Q: The target is a bacterial bactoprenol glucosyltransferase, and the binder is a nanobody.

Target sequence: MKISLIVPVYNEEEAIPLFYSAVRGYAVLEQYDVEIVFINDGSRDRTESVLAEIESDDPLVKNLSFTRNFGKEPALFAGLEAATGDAIIPIDVDLQDPIEVIPALIEQWLIGAEIVLAKRIDRSSDGHIKRKTAEWFYKLHNKISSPKIESNVGDFRLMSRNVVENIKQL

Starting nanobody: QVQLVESGGGLVQPGGSLRLSCAASGFTISENFMNWYRQVPGQGLEWVTSIDPEGDLYYADSVKGRFTVSRDNPKSTVSLQMNSLKPEDTGVYYCMALILGELTTIHWGQGTQVTVSS

Folding the sequences together gives this model.
Amino acid sequence: MKISLIVPVYNEEEAIPLFYSAVRGYAVLEQYDVEIVFINDGSRDRTESVLAEIESDDPLVKNLSFTRNFGKEPALFAGLEAATGDAIIPIDVDLQDPIEVIPALIEQWLIGAEIVLAKRIDRSSDGHIKRKTAEWFYKLHNKISSPKIESNVGDFRLMSRNVVENIKQL
Amino acid sequence: QVQLVESGGGLVQPGGSLRLSCAASGFTISENFMNWYRQVPGQGLEWVTSIDPEGDLYYADSVKGRFTVSRDNPKSTVSLQMNSLKPEDTGVYYCMALILGELTTIHWGQGTQVTVSS
């Protein structure tokens, strides 16, 4: 089975090699075919040449380049269109989202989850927290029913291929 | 393993009623959000109704006053009573579980067809 990481980048010539080495050096991920789709959002530094070197040496790396900076959301959508994995994970190149969480996302997907959020949602009886949870739920419902691309693709999460295909049709 | 199985769909005349059921296994329904969605052919998914862990009920404006969601915690089932059905209620109805935990996960059933036609 194939997992696609969607990685938007802008002027990240130093972070890309660190991210790439972290992913390929993490032995737990070796049990999967991990596709990495970099989206170069119009970088001005050596990002393009760094990505080209990685792509030439790794057949599971794709590089999409924009002619100018369009922003994170258009970049993520382009990555969703190019990804071929059975499950898709948007992730930032700067390793603020720990790659060690990725196996847990995959395990939940393998037992039937269509979306796995990388954070816990508290179920507090506190009225303020309960109201915040309800507001989050309505936002999620709106995303699922008629999702705007900007809201659905920016967070560290796993999405099944089925979910991604529904997003692309909007 | 989480499973959701919908039943109770069928063909009904406008103004009629149907009761949908969702049999859930592999988790505790009373601790999680249980939801109904529907898909009209050629359109996206539409949220219909939810019941939260505290038992609070939520309805889309298009179904308020006509649809009632309920759950039976000992039987691990969620039901959707649909009254005063209209042709625009036609679609595939899906049960969805939003399961709370260290990770939050979303699971879908296979759906049951509801057709409202004269």
């Amino acid at each position: 089975m194939k997992i696609s990481l969607i990685v938007p980048v802008y002027n990240e010539e130093e972070a890309i090699p660190l991210f790439y080495s972290a992913v390929r050096g993490y032995a737990v991920l070796e049990q999967y075919d991990v596709e990495i789709v970099f989206i170069n959002d119009g970088s001005r530094d050596r990002t393009e040449s760094v990505l080209a070197e990685i792509e030439s040496d790794d057949p599971l790396v794709k590089n999409l380049s924009f002619t100018r900076n369009f922003g994170k959301e258009p970049a993520l959508f382009a990555g969703l269109e190019a990804a071929t994995g059975d499950a898709i994970i948007p992730i930032d190149v700067d390793l603020q989202d720990p790659i060690e969480v990725i196996p847990a996302l995959i395990e939940q997907w393998l037992i039937g989850a269509e979306i796995v959020l990388a954070k816990r949602i508290d179920r507090s009886s506190d009225g303020h927290i309960k109201r915040k949870t309800a507001e989050w739920f309505y936002k999620l419902h709106n995303k699922i029913s008629s999702p705007k691309i900007e809201s659905n693709v920016g967070d560290f999460r796993l999405m099944s291929r089925n979910v991604v295909e529904n997003i692309k049709q909007l | 393993q989480v499973q959701l199985v919908e039943s109770g769909g069928g063909l009904v005349q406008p103004g009629g009623s149907l009761r949908l059921s969702c049999a859930a296994s592999g988790f505790t329904i009373s601790e999680n959000f249980m939801n109904w969605y529907r898909q009209v052919p050629g359109q996206g998914l539409e949220w219909v109704t939810s019941i939260d862990p505290e038992g609070d009920l939520y309805y889309a404006d298009s179904v308020k006053g006509r649809f009632t969601v309920s759950r039976d915690n000992p039987k691990s089932t969620v039901s959707l009573q649909m009254n005063s059905l209209k042709p625009e209620d036609t679609g595939v109805y899906y049960c969805m579980a939003l399961i709370l935990g260290e990770l939050t996960t979303i699971h879908w059933g296979q759906g049951t067809q509801v057709t409202v036609s004269s």

How does this design sit on the target?

A: The predictions give it no reliable placement. Every structure and binding effect described here is computed rather than measured. Residues are numbered sequentially along each chain, not by an antibody scheme.

Q: The first step is S50D, in the nanobody's CDR2. What does it do?

A: Ser50 has no known contacts, since the binder is unplaced. The replacement is expected to reduce affinity. The Asp50 variant does not settle either, so no contact explains the result.

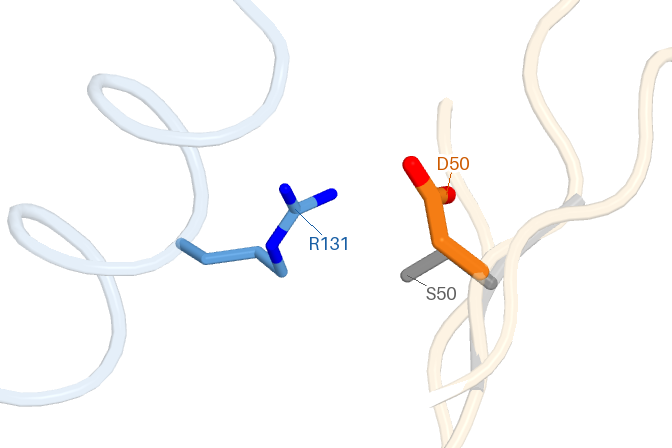
S50D near target Arg131, with the old binder laid onto the new pose, the old side chain gray, the new one orange and target residues blue. Only one of the repeated predictions is pictured each time, with dashes for its possible hydrogen bonds; a bond that most other predictions lack is treated as absent in the text.

Q: What about G101F, in CDR3 of the starting design?

A: Binder Gly101 likewise has no defined partner. Predicted binding is weaker with phenylalanine, and the position of the nanobody remains uncertain. Losing glycine's flexibility might hinder the loop, but that is a guess.

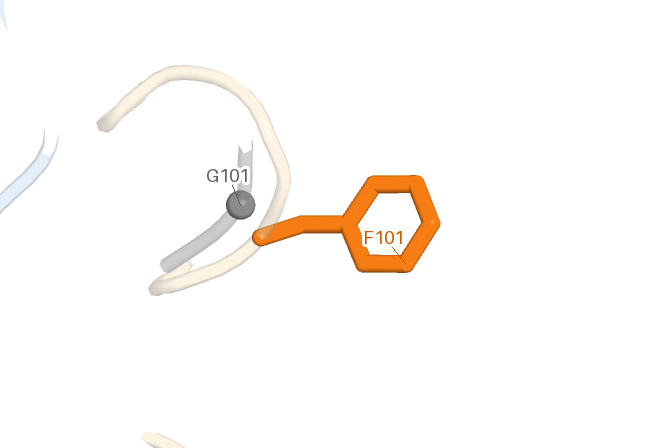
G101F, with no target residue close enough to be drawn.

Q: And L103Y, in the same loop?

A: Binder Leu103 has no assignable contacts. This replacement is computed to be favorable, and the variant becomes the best design so far. The nanobody now has a defined position, with Tyr103 lying against the target's helical Val101, Ala104 and Leu105 and its loop residue Ala118. A broad aromatic ring probably covers this nonpolar patch better than leucine can.

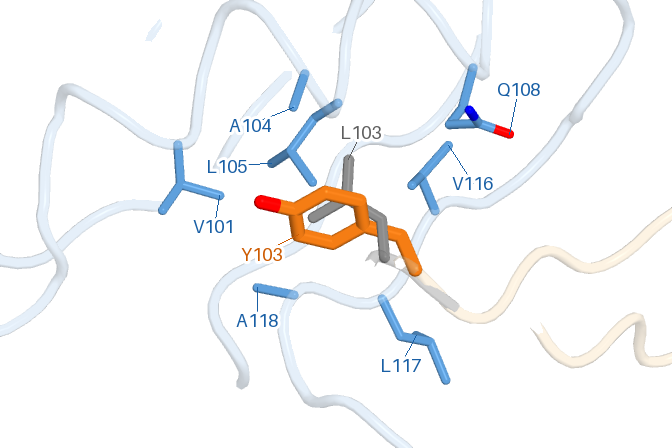
L103Y among target Val101, Ala104, Leu105, Gln108, Val116, Leu117 and Ala118.

Q: With Tyr103 in place, how does Y58W in CDR2 fare?

A: Binder Tyr58 makes no consistent contact with the target. The score is essentially unchanged, so tyrosine stays. Trp58 does reach target Ala134 and Phe137, and binder Phe33 gains contact with target Trp136, but the added packing brings no clear predicted benefit.

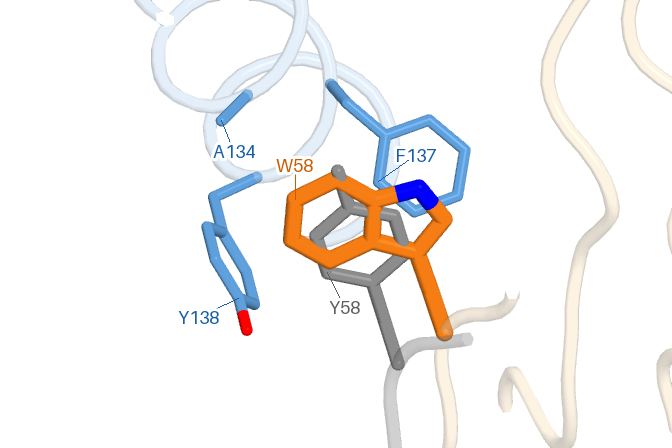
Y58W beside target Ala134, Phe137 and Tyr138.

Q: What happens with E54Q, also in CDR2?

A: Binder Glu54 has no lasting partner at this stage. Predicted binding is about the same, and the replacement is not kept. Gln54 hydrogen bonds to target Lys130 and the backbone of Arg123 and rests against Ser125, while binder Thr104 gains a bond to the target's Lys119 backbone. Such bonds may do little more than replace bonds to water.

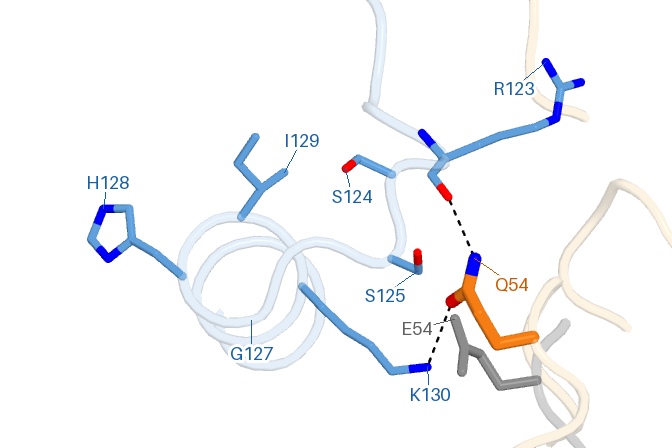
E54Q alongside the target stretch from Arg123 to Lys130.

Q: How about E31I, in CDR1?

A: The backbone of binder Glu31 hydrogen bonds to target Arg123. The replacement is expected to leave affinity much as it is, so glutamate remains. Ile31 only grazes Arg123, which suggests that the lost bond contributes little.

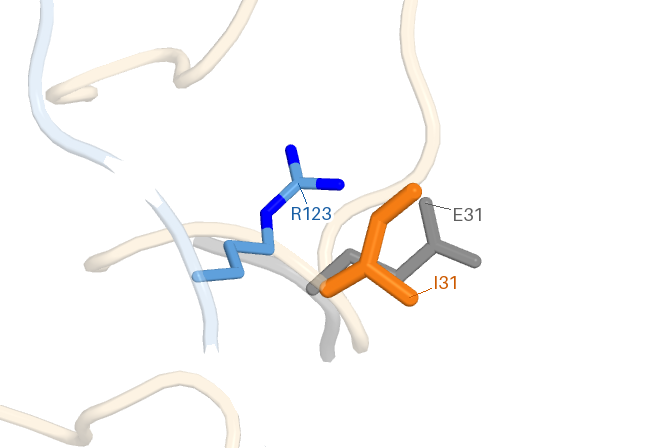
E31I next to target Arg123.

Q: What does S50R do?

A: In the best design so far, binder Ser50 sits against target Phe137. The arginine variant is inferior by the score and is set aside. It no longer has a dependable placement, perhaps because such a long side chain crowds a spot where serine fits.

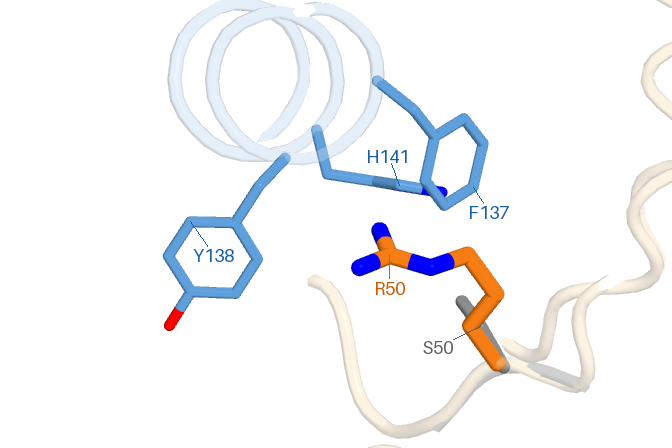
S50R near target Phe137, Tyr138 and His141, with the variant laid onto the earlier design's pose.

Q: And S50T?

A: This starts from the same serine against target Phe137. The effect is computed to be neutral, and Ser50 stays. Thr50 keeps that contact and adds a hydrogen bond to target His141. A small side chain seems to fit, though the extra bond earns nothing evident.

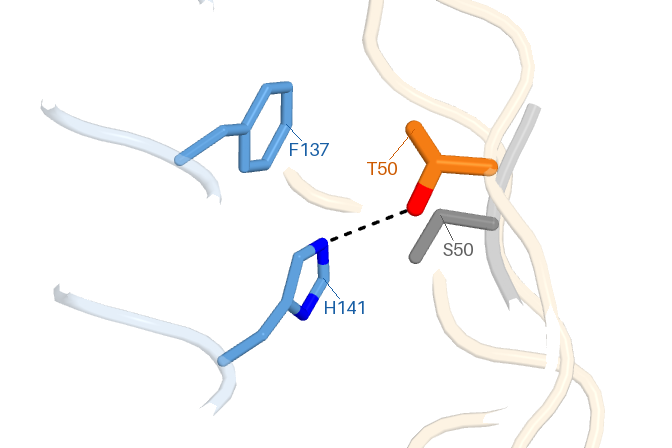
S50T with target Phe137 and His141.

Q: What comes of T104D, in CDR3?

A: Binder Thr104 pairs its backbone with that of Leu117, on a target strand, and leans on Leu117 and Ile121. Predicted binding is far stronger, making this the best design so far. Asp104 keeps those contacts, hydrogen bonds to the Ile121 backbone and forms a salt bridge with target Arg123. Its short, negatively charged side chain probably anchors the loop by engaging both.

The nanobody also shifts. Binder Leu98 now meets target Ile121, and the backbone of binder Gly101 bonds to target Arg120. Meanwhile binder Asn35 loses target His141, and binder Tyr37 loses target Ile144.

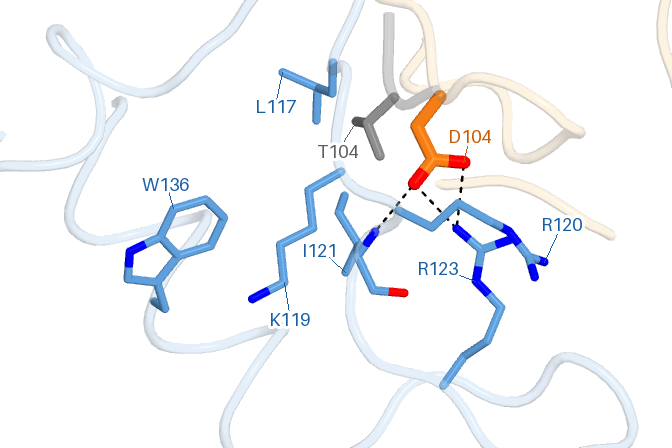
T104D amid target Leu117, Lys119, Arg120, Ile121, Arg123 and Trp136.

Q: From the design with Tyr103 and Asp104, what does E54K/Y58R/D104H give?

A: In this pose, binder Glu54 touches and hydrogen bonds to target His128, binder Tyr58 lies on target Tyr138, and Asp104 holds the contacts just described. The combination is computed to be highly unfavorable and is dropped. The binder loses its defined position. Removing acids and adding bases may suit this arginine-bearing surface poorly, but no single replacement can be blamed.

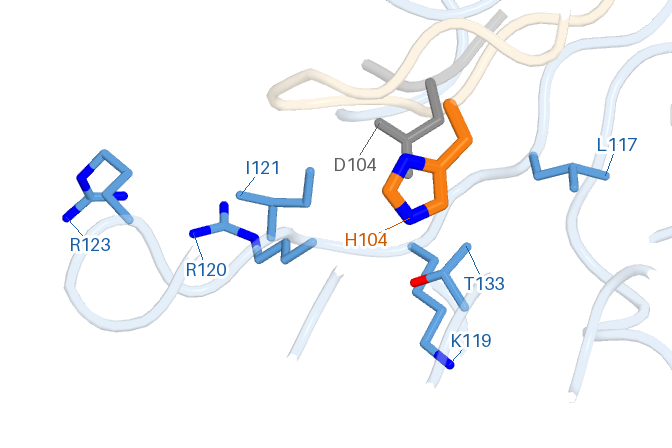
D104H near target Leu117, Lys119, Arg120, Ile121, Arg123 and Thr133.

Q: What about D104W alone?

A: Binder Asp104 contacts target Leu117 and Ile121 and pairs its charge with Arg123. Tryptophan is expected to reduce affinity sharply, so aspartate stays. No reliable pose emerges. The indole ring cannot form the salt bridge and may be too bulky here.

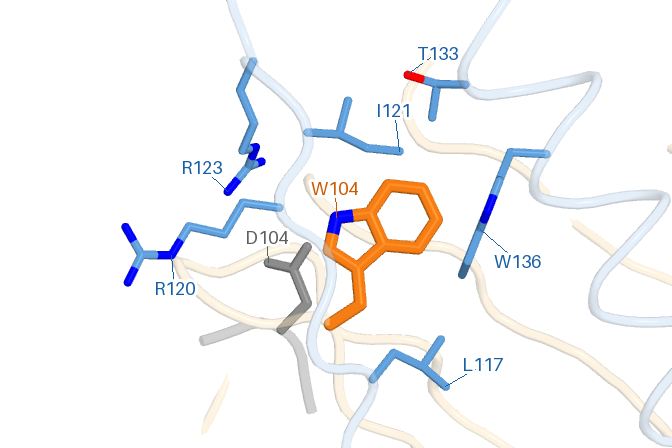
D104W with target Leu117, Arg120, Ile121, Arg123, Thr133 and Trp136.

Q: How does Y103W compare?

A: Binder Tyr103 currently covers target Val101, Ala104 and Leu105. The two designs are about level by the score, and tyrosine is retained. Trp103 covers the same residues and extends to target Gln108 and Ala118. The patch appears to accept either large aromatic ring, with no reward for the extra reach.

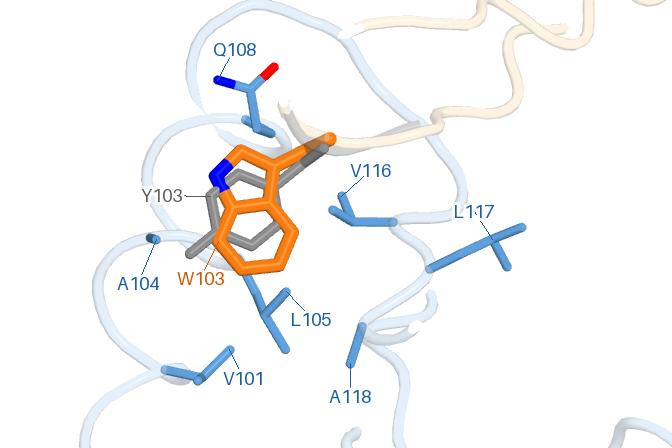
Y103W among target Val101, Ala104, Leu105, Gln108, Val116, Leu117 and Ala118.

Q: And D104A?

A: This removes the binder carboxylate that engages target Arg123 and the Ile121 backbone. Predicted binding is much weaker, and Asp104 is kept. The nanobody again fails to settle. Since alanine is small, crowding is an unlikely cause, and the lost polar contacts probably matter. Threonine supports a pose without any charge, so alanine may also give up useful packing.

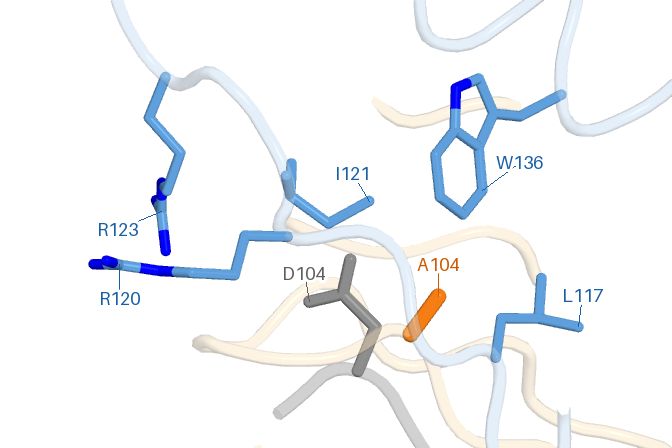
D104A near target Leu117, Arg120, Ile121, Arg123 and Trp136.

Q: What does E54D/Y103L/D104G do?

A: Binder Glu54 engages target His128, Tyr103 covers the nonpolar helical patch, and Asp104 links to target Leu117, Ile121 and Arg123. The variant is far inferior by the score and is not carried forward. Its placement is uncertain. Earlier steps make the loss of the aromatic ring and of the aspartate plausible causes, but this one cannot separate the replacements.

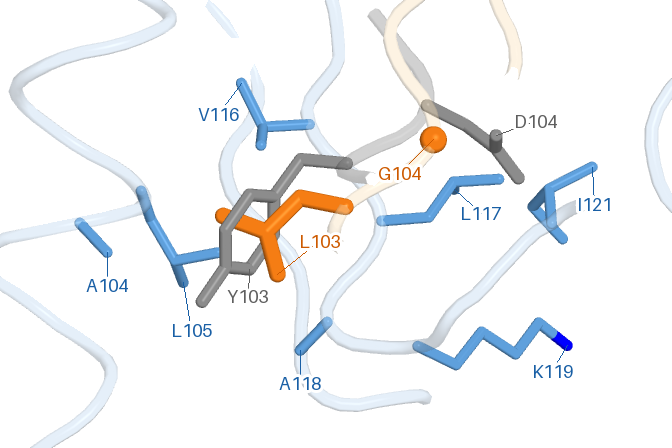
Y103L and D104G beside target Ala104, Leu105, Val116 to Lys119, and Ile121.

Q: And F33I/N35L/S50D?

A: In CDR1, binder Phe33 rests on target Ile129 and Asn35 just brushes target Phe137. In CDR2, Ser50 now has no regular partner. Together the replacements are expected to enhance affinity greatly, and all are kept. Ile33 sits against target Trp136, Leu35 lightly touches target Leu140, and Asp50 forms a salt bridge with target Arg131.

The pose moves again. Binder Tyr58 gains target Arg131, Asp104 gains target Arg120, and framework Trp108 gains target Val163. Binder Tyr37 stops packing against target His141, and Trp47 leaves target Tyr138.

The new charge pair and nonpolar fit may both help, but neither is isolated. S50D alone is computed to be unfavorable in the starting design, so its effect may depend on the residues and pose around it.

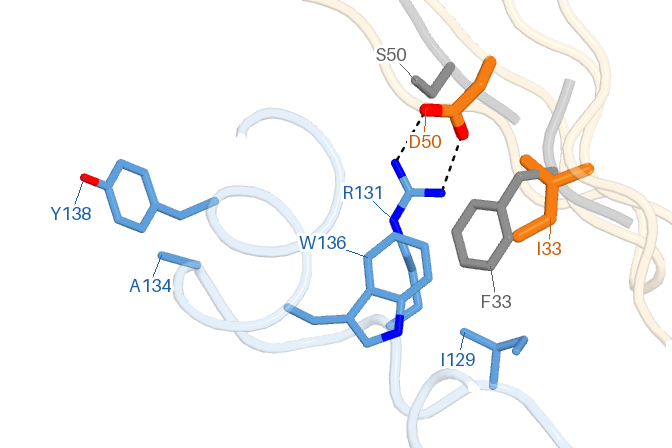
F33I and S50D with target Ile129, Arg131, Ala134, Trp136 and Tyr138.

Q: Which design is best overall?

A: It is the one carrying F33I/N35L/S50D/L103Y/T104D. Its predicted binding is far stronger than that of the start, and its interface is modelled with confidence.

Its sequence is: QVQLVESGGGLVQPGGSLRLSCAASGFTISENIMLWYRQVPGQGLEWVTDIDPEGDLYYADSVKGRFTVSRDNPKSTVSLQMNSLKPEDTGVYYCMALILGEYDTIHWGQGTQVTVSS

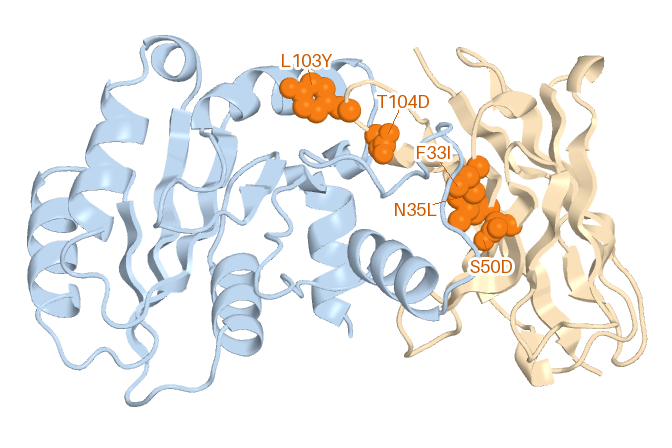
The whole final complex, with the target pale blue, the binder pale orange and side chains that differ from the start as orange spheres.

Q: What does this target want from a binder?

A: The predictions favor a CDR3 that runs along the target's strand, with binder Asp104 and Ile106 pairing backbone to backbone with target Leu117, Glu114 and Ile115. The clearest preferences are a large aromatic residue at binder position 103, over target Val101, Ala104 and Leu105, and aspartate at binder position 104, facing target Arg123 and the Ile121 backbone. Binder Leu98 and Leu100 add nonpolar contact with target Ile121, Leu140 and Ile129.

Beyond CDR3, the favored design has Ile33 against target Trp136, Leu35 near target Leu140 and Asp50 paired with target Arg131, supported only as a set. Binder Glu54 bonds to target His128, and framework Tyr37, Trp47 and Trp108 meet target helices at His141, Phe137 and Val163, respectively.

The predictions argue against tryptophan or alanine at binder position 104 and, in the earlier designs that test them, against arginine at 50 and phenylalanine at 101. Extra contacts alone, as with Trp58, Gln54 or Thr50, bring no expected gain in affinity.